Side-chain replacements in a minibinder against a DUF1858 protein

The target was a bacterial DUF1858 domain-containing protein, and the sequence used may represent just one domain of it.

Target sequence: MKVLDLKKSLKEIVEEHPEVLDIMKELGFNEIVKPGMINTVGRVMTIPKGALMRGIDLDKIKETFKSKGFEIKD

Its site was largely helical, with a hydrophobic surface formed by Met37, Val41, Val44, Leu52 and Met53. Gly36 and Thr40 adjoined these, as did the charged Glu31, Lys34, Arg43, Lys49 and Arg54.

Starting binder, 87 residues: SEPEKAELVAEIMLDVLERAIKEEEKENSAELYREFKRFWNARFRSLDRVVEDIERRLGESPELRRAKRYAREAKRTVAAIPANPNQ

The predicted pose of the binder on its target:
Amino acid sequence: MKVLDLKKSLKEIVEEHPEVLDIMKELGFNEIVKPGMINTVGRVMTIPKGALMRGIDLDKIKETFKSKGFEIKD
Amino acid sequence: SEPEKAELVAEIMLDVLERAIKEEEKENSAELYREFKRFWNARFRSLDRVVEDIERRLGESPELRRAKRYAREAKRTVAAIPANPNQ
Repeated sequence: MKVLDLKKSLKEIVEEHPEVLDIMKELGFNEIVKPGMINTVGRVMTIPKGALMRGIDLDKIKETFKSKGFEIKD
Repeated sequence: SEPEKAELVAEIMLDVLERAIKEEEKENSAELYREFKRFWNARFRSLDRVVEDIERRLGESPELRRAKRYAREAKRTVAAIPANPNQ
């Protein structure tokens, strides 16, 4: 069972589940997934904040992760 | 409301930027500074377009004025990041 904890930083999530990088690219987050950016911005960014900054529907993001086998933890 | 959301987004962007700069300083890489600046500048251009669209449709408001102030402060912060971190 894979758990996506929305309170964790993006870097923490990617370290726990490397496939999250490709899922984030699919959702349109192409810049923050670069290694240097994940190690800086990714340490303080969360998926809800990223969604707000990009104007992406958080519910859509959650559904995508659910379809990939994740259970969402808010 | 759209103006309140734009203000919230601007405030969050400034907060995340300020915290991310501390992580960037640890890396001390000219290539990463360029990518870091490009990332944030792109985000602020997008925010500017959203704020302008809301203002055009709904008029000025205190929330939009505050969003613009947050964005200005954030842009000054990004511009102050040195292009060569070893100077």

The binder met this site with its first two helices. Each candidate was compared with the baseline, the best design up to that point. All structures and binding outcomes here were computed, and none was measured.

1. With p.Phe39Met, predicted affinity decreased sharply. In the baseline, Phe39 on binder helix 2 lay against the target's Glu31, Met37 and Val41, whereas the candidate could not be placed reliably on the target. Methionine is also hydrophobic, so the result suggested a need for the broad, rigid ring itself.

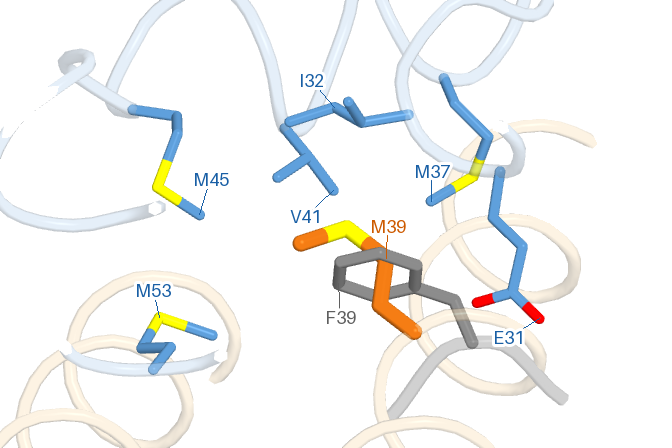
The p.Phe39Met variant is laid onto the earlier pose near target Glu31, Met37 and Val41, with the old side chain gray, the new one orange and target residues blue. Throughout, dashed lines are the polar contacts of just the one model drawn; the text follows the consensus of the predictions, so the two can differ.

2. The combination of p.Glu23Asn, p.Ile54Leu and p.Ala67Ile was disfavored by the calculation. Glu23 on binder helix 1 had touched target Thr40 and formed a salt bridge with target Arg43. Asn23 still touched both and hydrogen-bonded to the Thr40 backbone, but a neutral amide cannot form an ion pair. That loss was a plausible cause, although the replacements at binder positions 54 and 67, neither in lasting contact with the target, could have contributed.

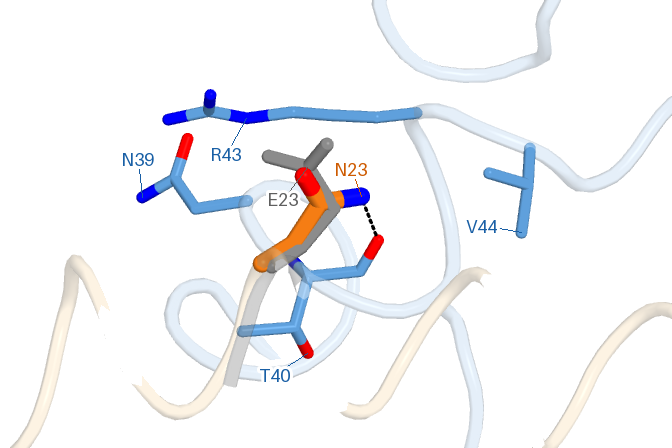
The p.Glu23Asn replacement is shown with target Thr40 and Arg43.

3. Together, p.Glu23Gln, p.Leu32Met and p.Phe39Gly were predicted to weaken binding greatly, and no dependable complex emerged. The binder gave up the charge that paired with target Arg43, the leucine resting on target Gly36, and the entire Phe39 side chain. Glycine also tends to destabilize helices. Given candidate 1, losing the ring might have sufficed, but the effects could not be separated.

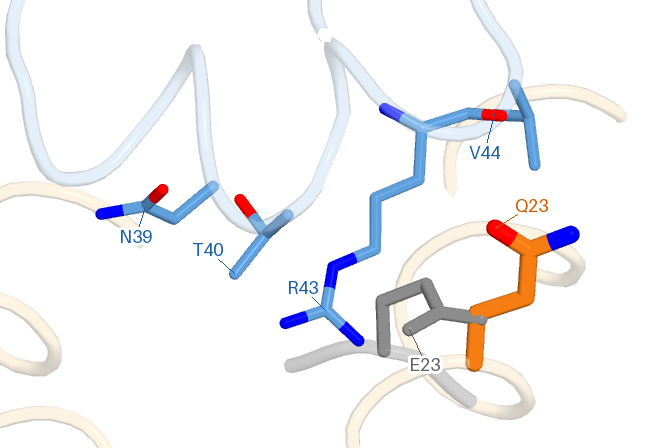
The p.Glu23Gln replacement is shown with target Thr40 and Arg43.

4. Computed binding went down steeply with p.Phe39Arg. Arginine could in principle pair with target Glu31, but the model found no convincing arrangement of the two proteins. A flexible, charged side chain was presumably a poor substitute for a ring covering target Met37 and Val41.

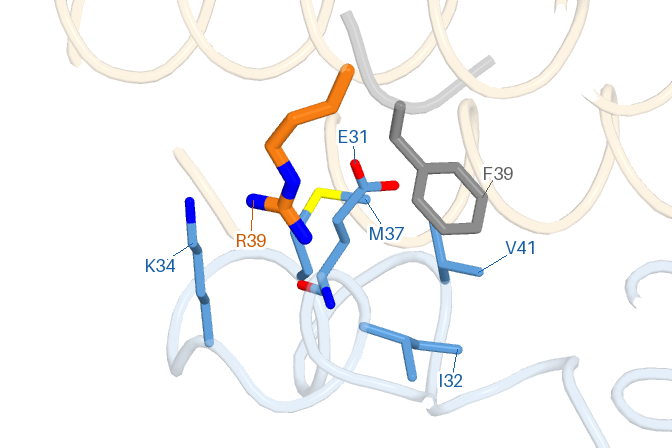
The p.Phe39Arg variant is laid onto the earlier pose near target Glu31, Met37 and Val41.

5. The calculation strongly disfavored p.Arg19Phe. Arg19 on binder helix 1 had rested against target Val44, close to the like charge of target Lys49. Phenylalanine removed that apparent repulsion, yet the binding mode became uncertain. Arginine offers a flexible hydrocarbon stem with a water-compatible tip, which may have suited this spot better than a rigid ring.

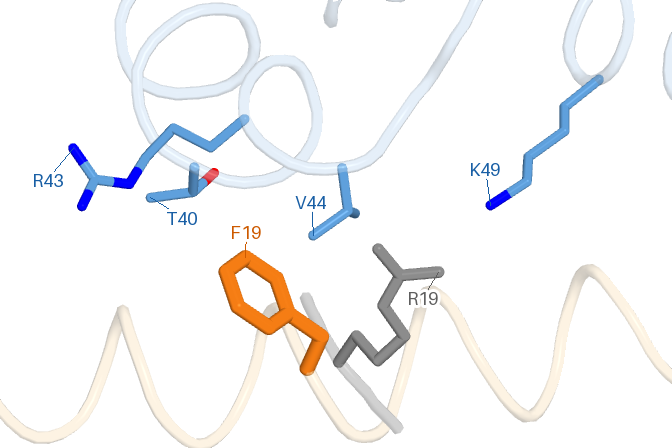
The p.Arg19Phe replacement is shown with target Val44 and Lys49.

6. The replacement p.Glu35Met brought a large decrease in predicted affinity. Glu35 on binder helix 2 had only grazed target Lys34 and Met37, yet the candidate had no trustworthy docked structure. Such light contacts did not account for so large an effect, although attraction between the acid and Lys34 was a possible factor.

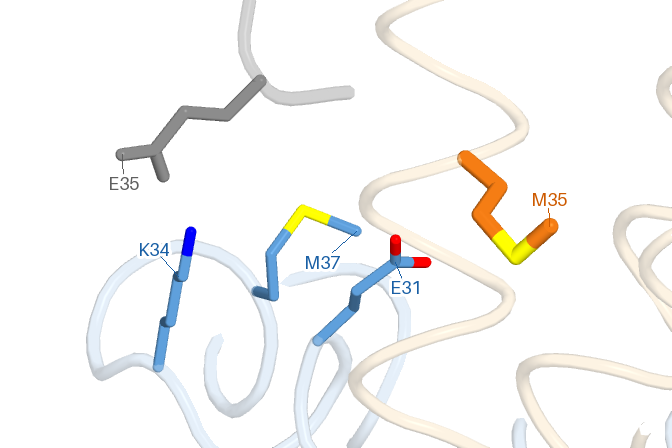
The p.Glu35Met variant is laid onto the earlier pose near target Lys34 and Met37.

7. At the same position, p.Glu35Tyr was predicted to weaken binding severely. Tyrosine offered a large ring and a hydroxyl near target Met37 and Lys34, but again the binder's placement was unresolved. Neither bulk nor hydrogen-bonding capacity seemed to stand in for the negative charge.

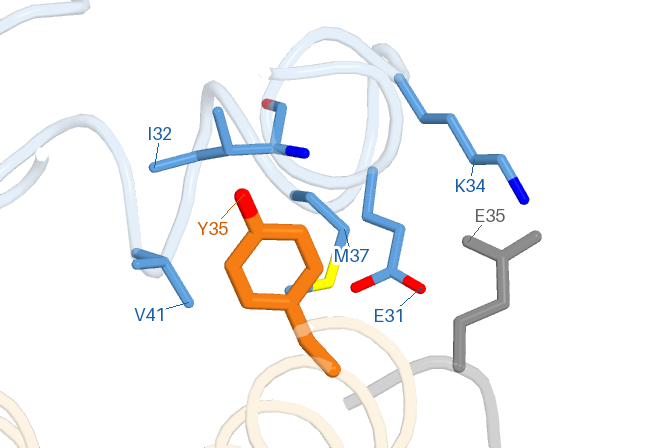
The p.Glu35Tyr variant is laid onto the earlier pose near target Lys34 and Met37.

8. With p.Glu35Lys, computed binding went far down. This reversed the charge next to target Lys34 and left no reliable model of the complex. The hydrophobic, aromatic and basic substitutes had all removed the carboxylate, so the simplest inference was that this edge of the site preferred an acid.

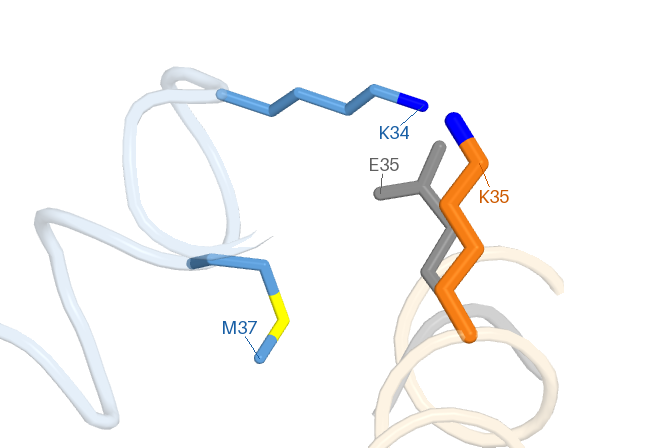
The p.Glu35Lys replacement is shown with target Lys34 and Met37.

9. Predicted affinity increased with p.Val78Leu, and this candidate became the baseline. Position 78 lay on binder helix 3, where neither residue kept up any contact with the target, so the contacts did not explain the gain. Leucine generally suits a helix better than beta-branched valine and may have steadied the binder's fold.

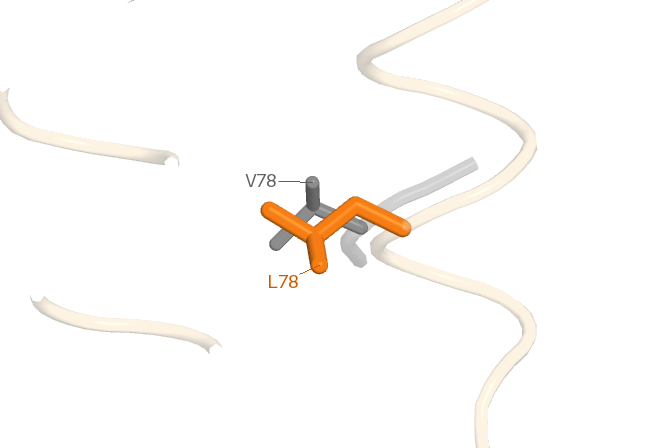
The p.Val78Leu replacement is shown, with no target residue near enough to draw.

10. A candidate combining p.Asp15Tyr, p.Arg19Ala and p.Arg43Gln was heavily disfavored by the calculation. Tyr15 only brushed target Lys49, as Asp15 had, and Ala19 still met target Val44. Binder Arg43 on helix 2 had lain along target Met53 and Arg54, but Gln43 scarcely reached them. Binder Ile12 also lost target Lys49, while binder Leu8 and Phe39 gained target Leu52 and Ile32, respectively. Removing two like-charge pairings thus did not rescue the candidate, though no single replacement could be blamed.

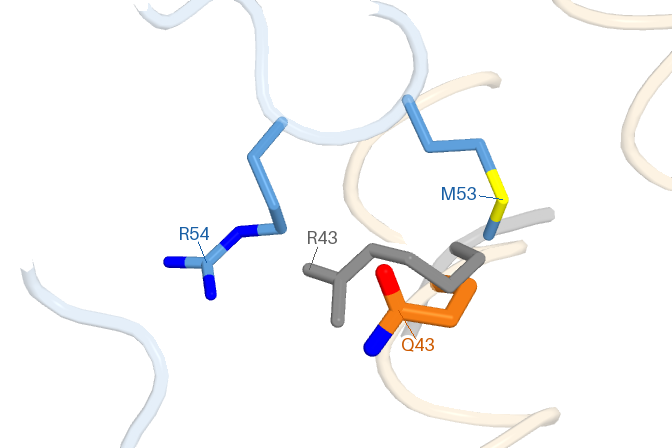
The p.Arg43Gln replacement is shown with target Met53 and Arg54.

11. Computed binding went down markedly with p.Ala20Phe. The methyl of Ala20 on binder helix 1 had sat against target Val41, whereas the ring lay on target Thr40. Binder Glu23 lost its packing against target Thr40 and Arg43, and a new salt bridge from binder Asp15 to target Lys49 did not compensate. The ring probably lacked room and displaced its neighbors.

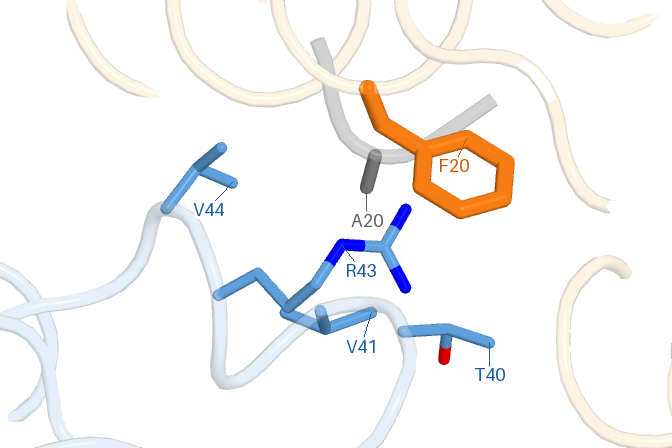
The p.Ala20Phe replacement is shown with target Thr40, Val41 and Arg43.

12. The binder replacement p.Arg43Asp was predicted to weaken binding substantially. Asp43 turned the like-charge encounter with target Arg54 into a salt bridge, and binder Glu27 formed another with target Arg43. However, the short aspartate no longer packed against target Met53 and Arg54. As the glutamine in candidate 10 had also hinted, a long side chain covering Met53 seemed to matter more than matching charges.

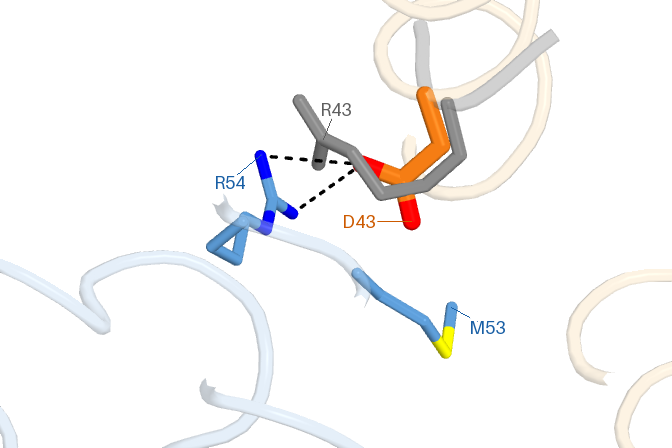
The binder's p.Arg43Asp replacement is shown with target Met53 and Arg54.

13. With p.Arg19Ile, predicted affinity decreased drastically. Isoleucine might seem a natural partner for target Val44, but the candidate yielded no credible bound structure. Aromatic, small and branched nonpolar residues had now all fared badly here, alanine as part of a combination. Arginine's reach or polar tip apparently outweighed its proximity to target Lys49.

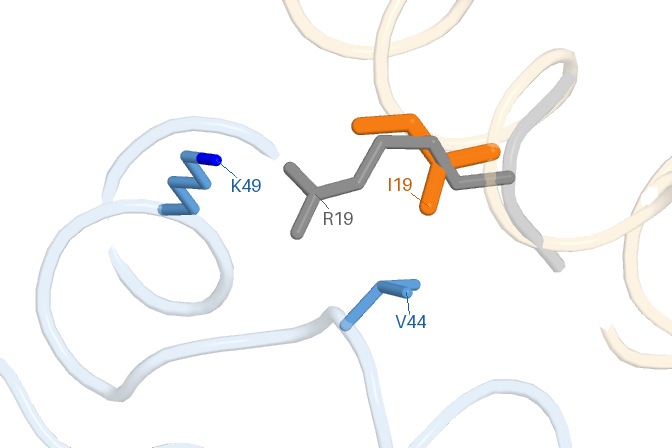
The p.Arg19Ile replacement is shown with target Val44 and Lys49.

14. The calculation favored p.Glu25Arg, which joined Leu78 in the baseline. Neither residue at this position on binder helix 1 touched the target consistently. The charge reversal may have altered interactions within the acid-rich helix, but the interface contacts offered no explanation.

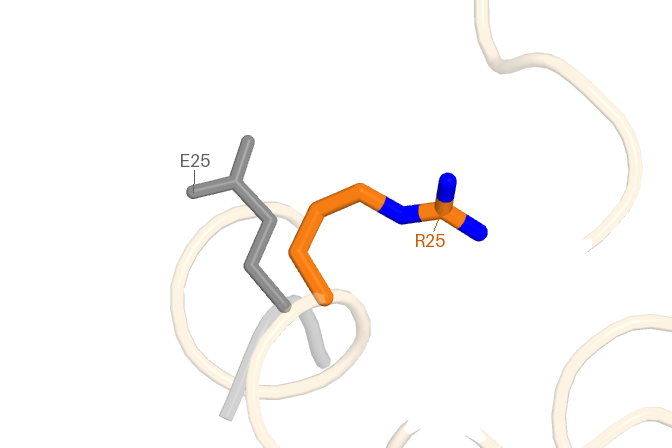
The p.Glu25Arg replacement is shown, with no target residue near enough to draw.

15. Computed binding went up with p.Glu24Leu, p.Tyr33His and p.Ile81Val, and all three were carried forward. Glu24 on binder helix 1 had only skimmed target Thr40, while Leu24 settled against it, a reasonable match for threonine's methyl group. Position 33 on helix 2 and position 81 in a loop had no regular target contact before or after. Meanwhile, packing was lost between binder Val9 and target Leu52, binder Phe39 and target Val41, and binder Arg43 and target Arg54. Leu24 offered the most visible explanation, but it was never tested alone.

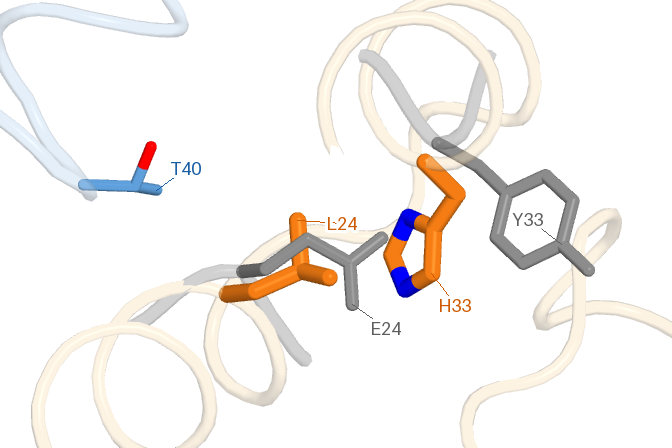
The p.Glu24Leu and p.Tyr33His replacements are shown with target Thr40.

16. Predicted affinity was essentially unchanged by p.Val9Met, so the baseline kept valine. Val9 on binder helix 1 had made only glancing contact with target Leu52 and Met53. The longer methionine reached Leu52 properly, as did binder Leu8, but extra hydrophobic contact at this end of the site brought no evident benefit.

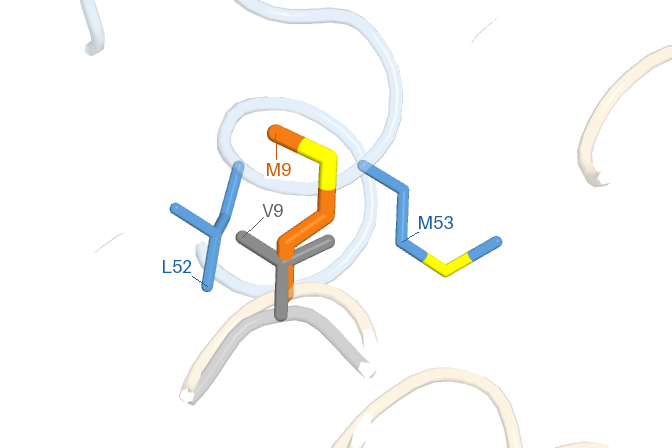
The p.Val9Met replacement is shown with target Leu52 and Met53.

17. The replacement p.Phe36Leu was disfavored by the calculation. Phe36 on binder helix 2 had pressed against target Val41, whereas Leu36 only grazed Val41 and Met37. Binder Ile12 gained target Met53 and binder Trp40 gained Val41, but binder Leu24 lost target Thr40. The smaller side chain probably underfilled the space and let the interface shift.

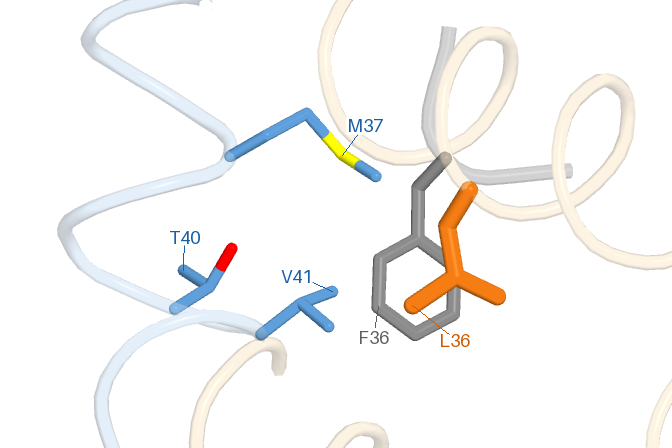
The p.Phe36Leu replacement is shown with target Met37, Thr40 and Val41.

18. Computed binding stayed about level with p.Glu27Tyr, which was not retained. Glu27, in a binder loop, had hardly reached target Thr40. Tyrosine lay against it, and binder Val9 regained target Leu52. With binder Glu23 and Leu24 already on Thr40, further coverage may have had little to add.

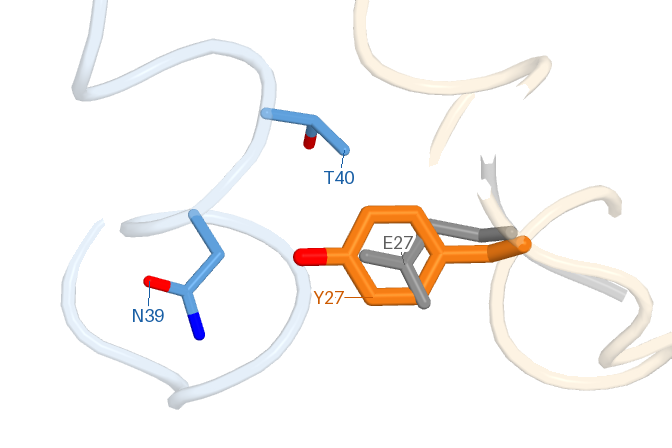
The p.Glu27Tyr replacement is shown with target Asn39 and Thr40.

19. The calculation was largely indifferent to p.Leu8Glu, and the baseline stood. Neither side chain at this position on binder helix 1 held a target contact, although binder Lys5 and Val9 now met target Leu52. As in candidates 16 and 18, added contact with Leu52 came without a predicted gain.

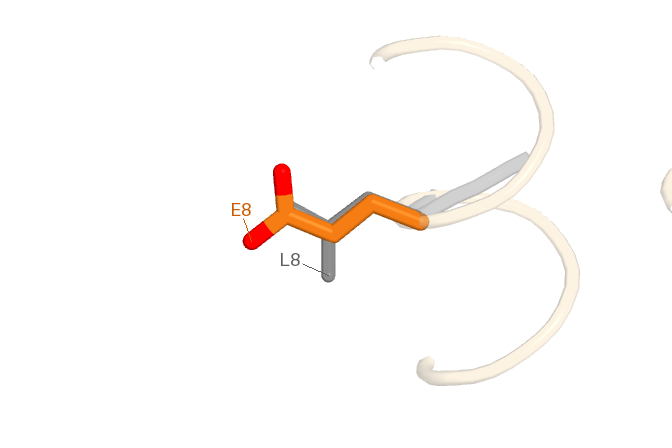
The p.Leu8Glu replacement is shown, with no target residue near enough to draw.

The best design overall was candidate 15, carrying p.Glu24Leu, p.Glu25Arg, p.Tyr33His, p.Val78Leu and p.Ile81Val. It was strongly favored over the starting binder by the calculation, and its interface was modelled with confidence. In that model, binder Glu35 formed a salt bridge with target Lys34 and lay against Met37, consistent with the earlier sensitivity of position 35.

Final sequence: SEPEKAELVAEIMLDVLERAIKELRKENSAELHREFKRFWNARFRSLDRVVEDIERRLGESPELRRAKRYAREAKRTLAAVPANPNQ

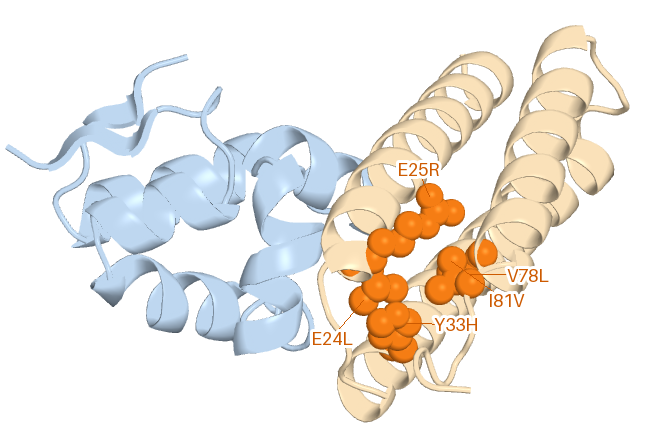
The whole final complex is shown with the target pale blue, the binder pale orange and the side chains that differ from the start as orange spheres.

Overall, the predictions favored a binder with an aromatic center on helix 2: Phe36 against target Val41, and Phe39 against target Met37 and Glu31. On helix 1 they favored a small residue at position 20 facing target Val41 and, with less certainty, leucine at position 24 on target Thr40. Binder Ile12 on target Lys49, Met13 and Trp40 on target Met53, and Leu32 on target Gly36 and Met37 completed the packing, though none was varied alone.

Around that center, the predictions favored an acid at binder position 35 for target Lys34, and probably one at position 23 for target Arg43. They also favored long arginines at binder positions 19 and 43, covering target Val44 and Met53 despite nearby positive charges. The changes to avoid were removing the rings at 36 or 39, adding bulk at 20, dropping the acid at 35, and trading either arginine for a shorter or nonpolar residue. Extra contact with target Leu52 earned nothing, whereas Arg25 and Leu78 were predicted to strengthen binding without any steady contact with the target.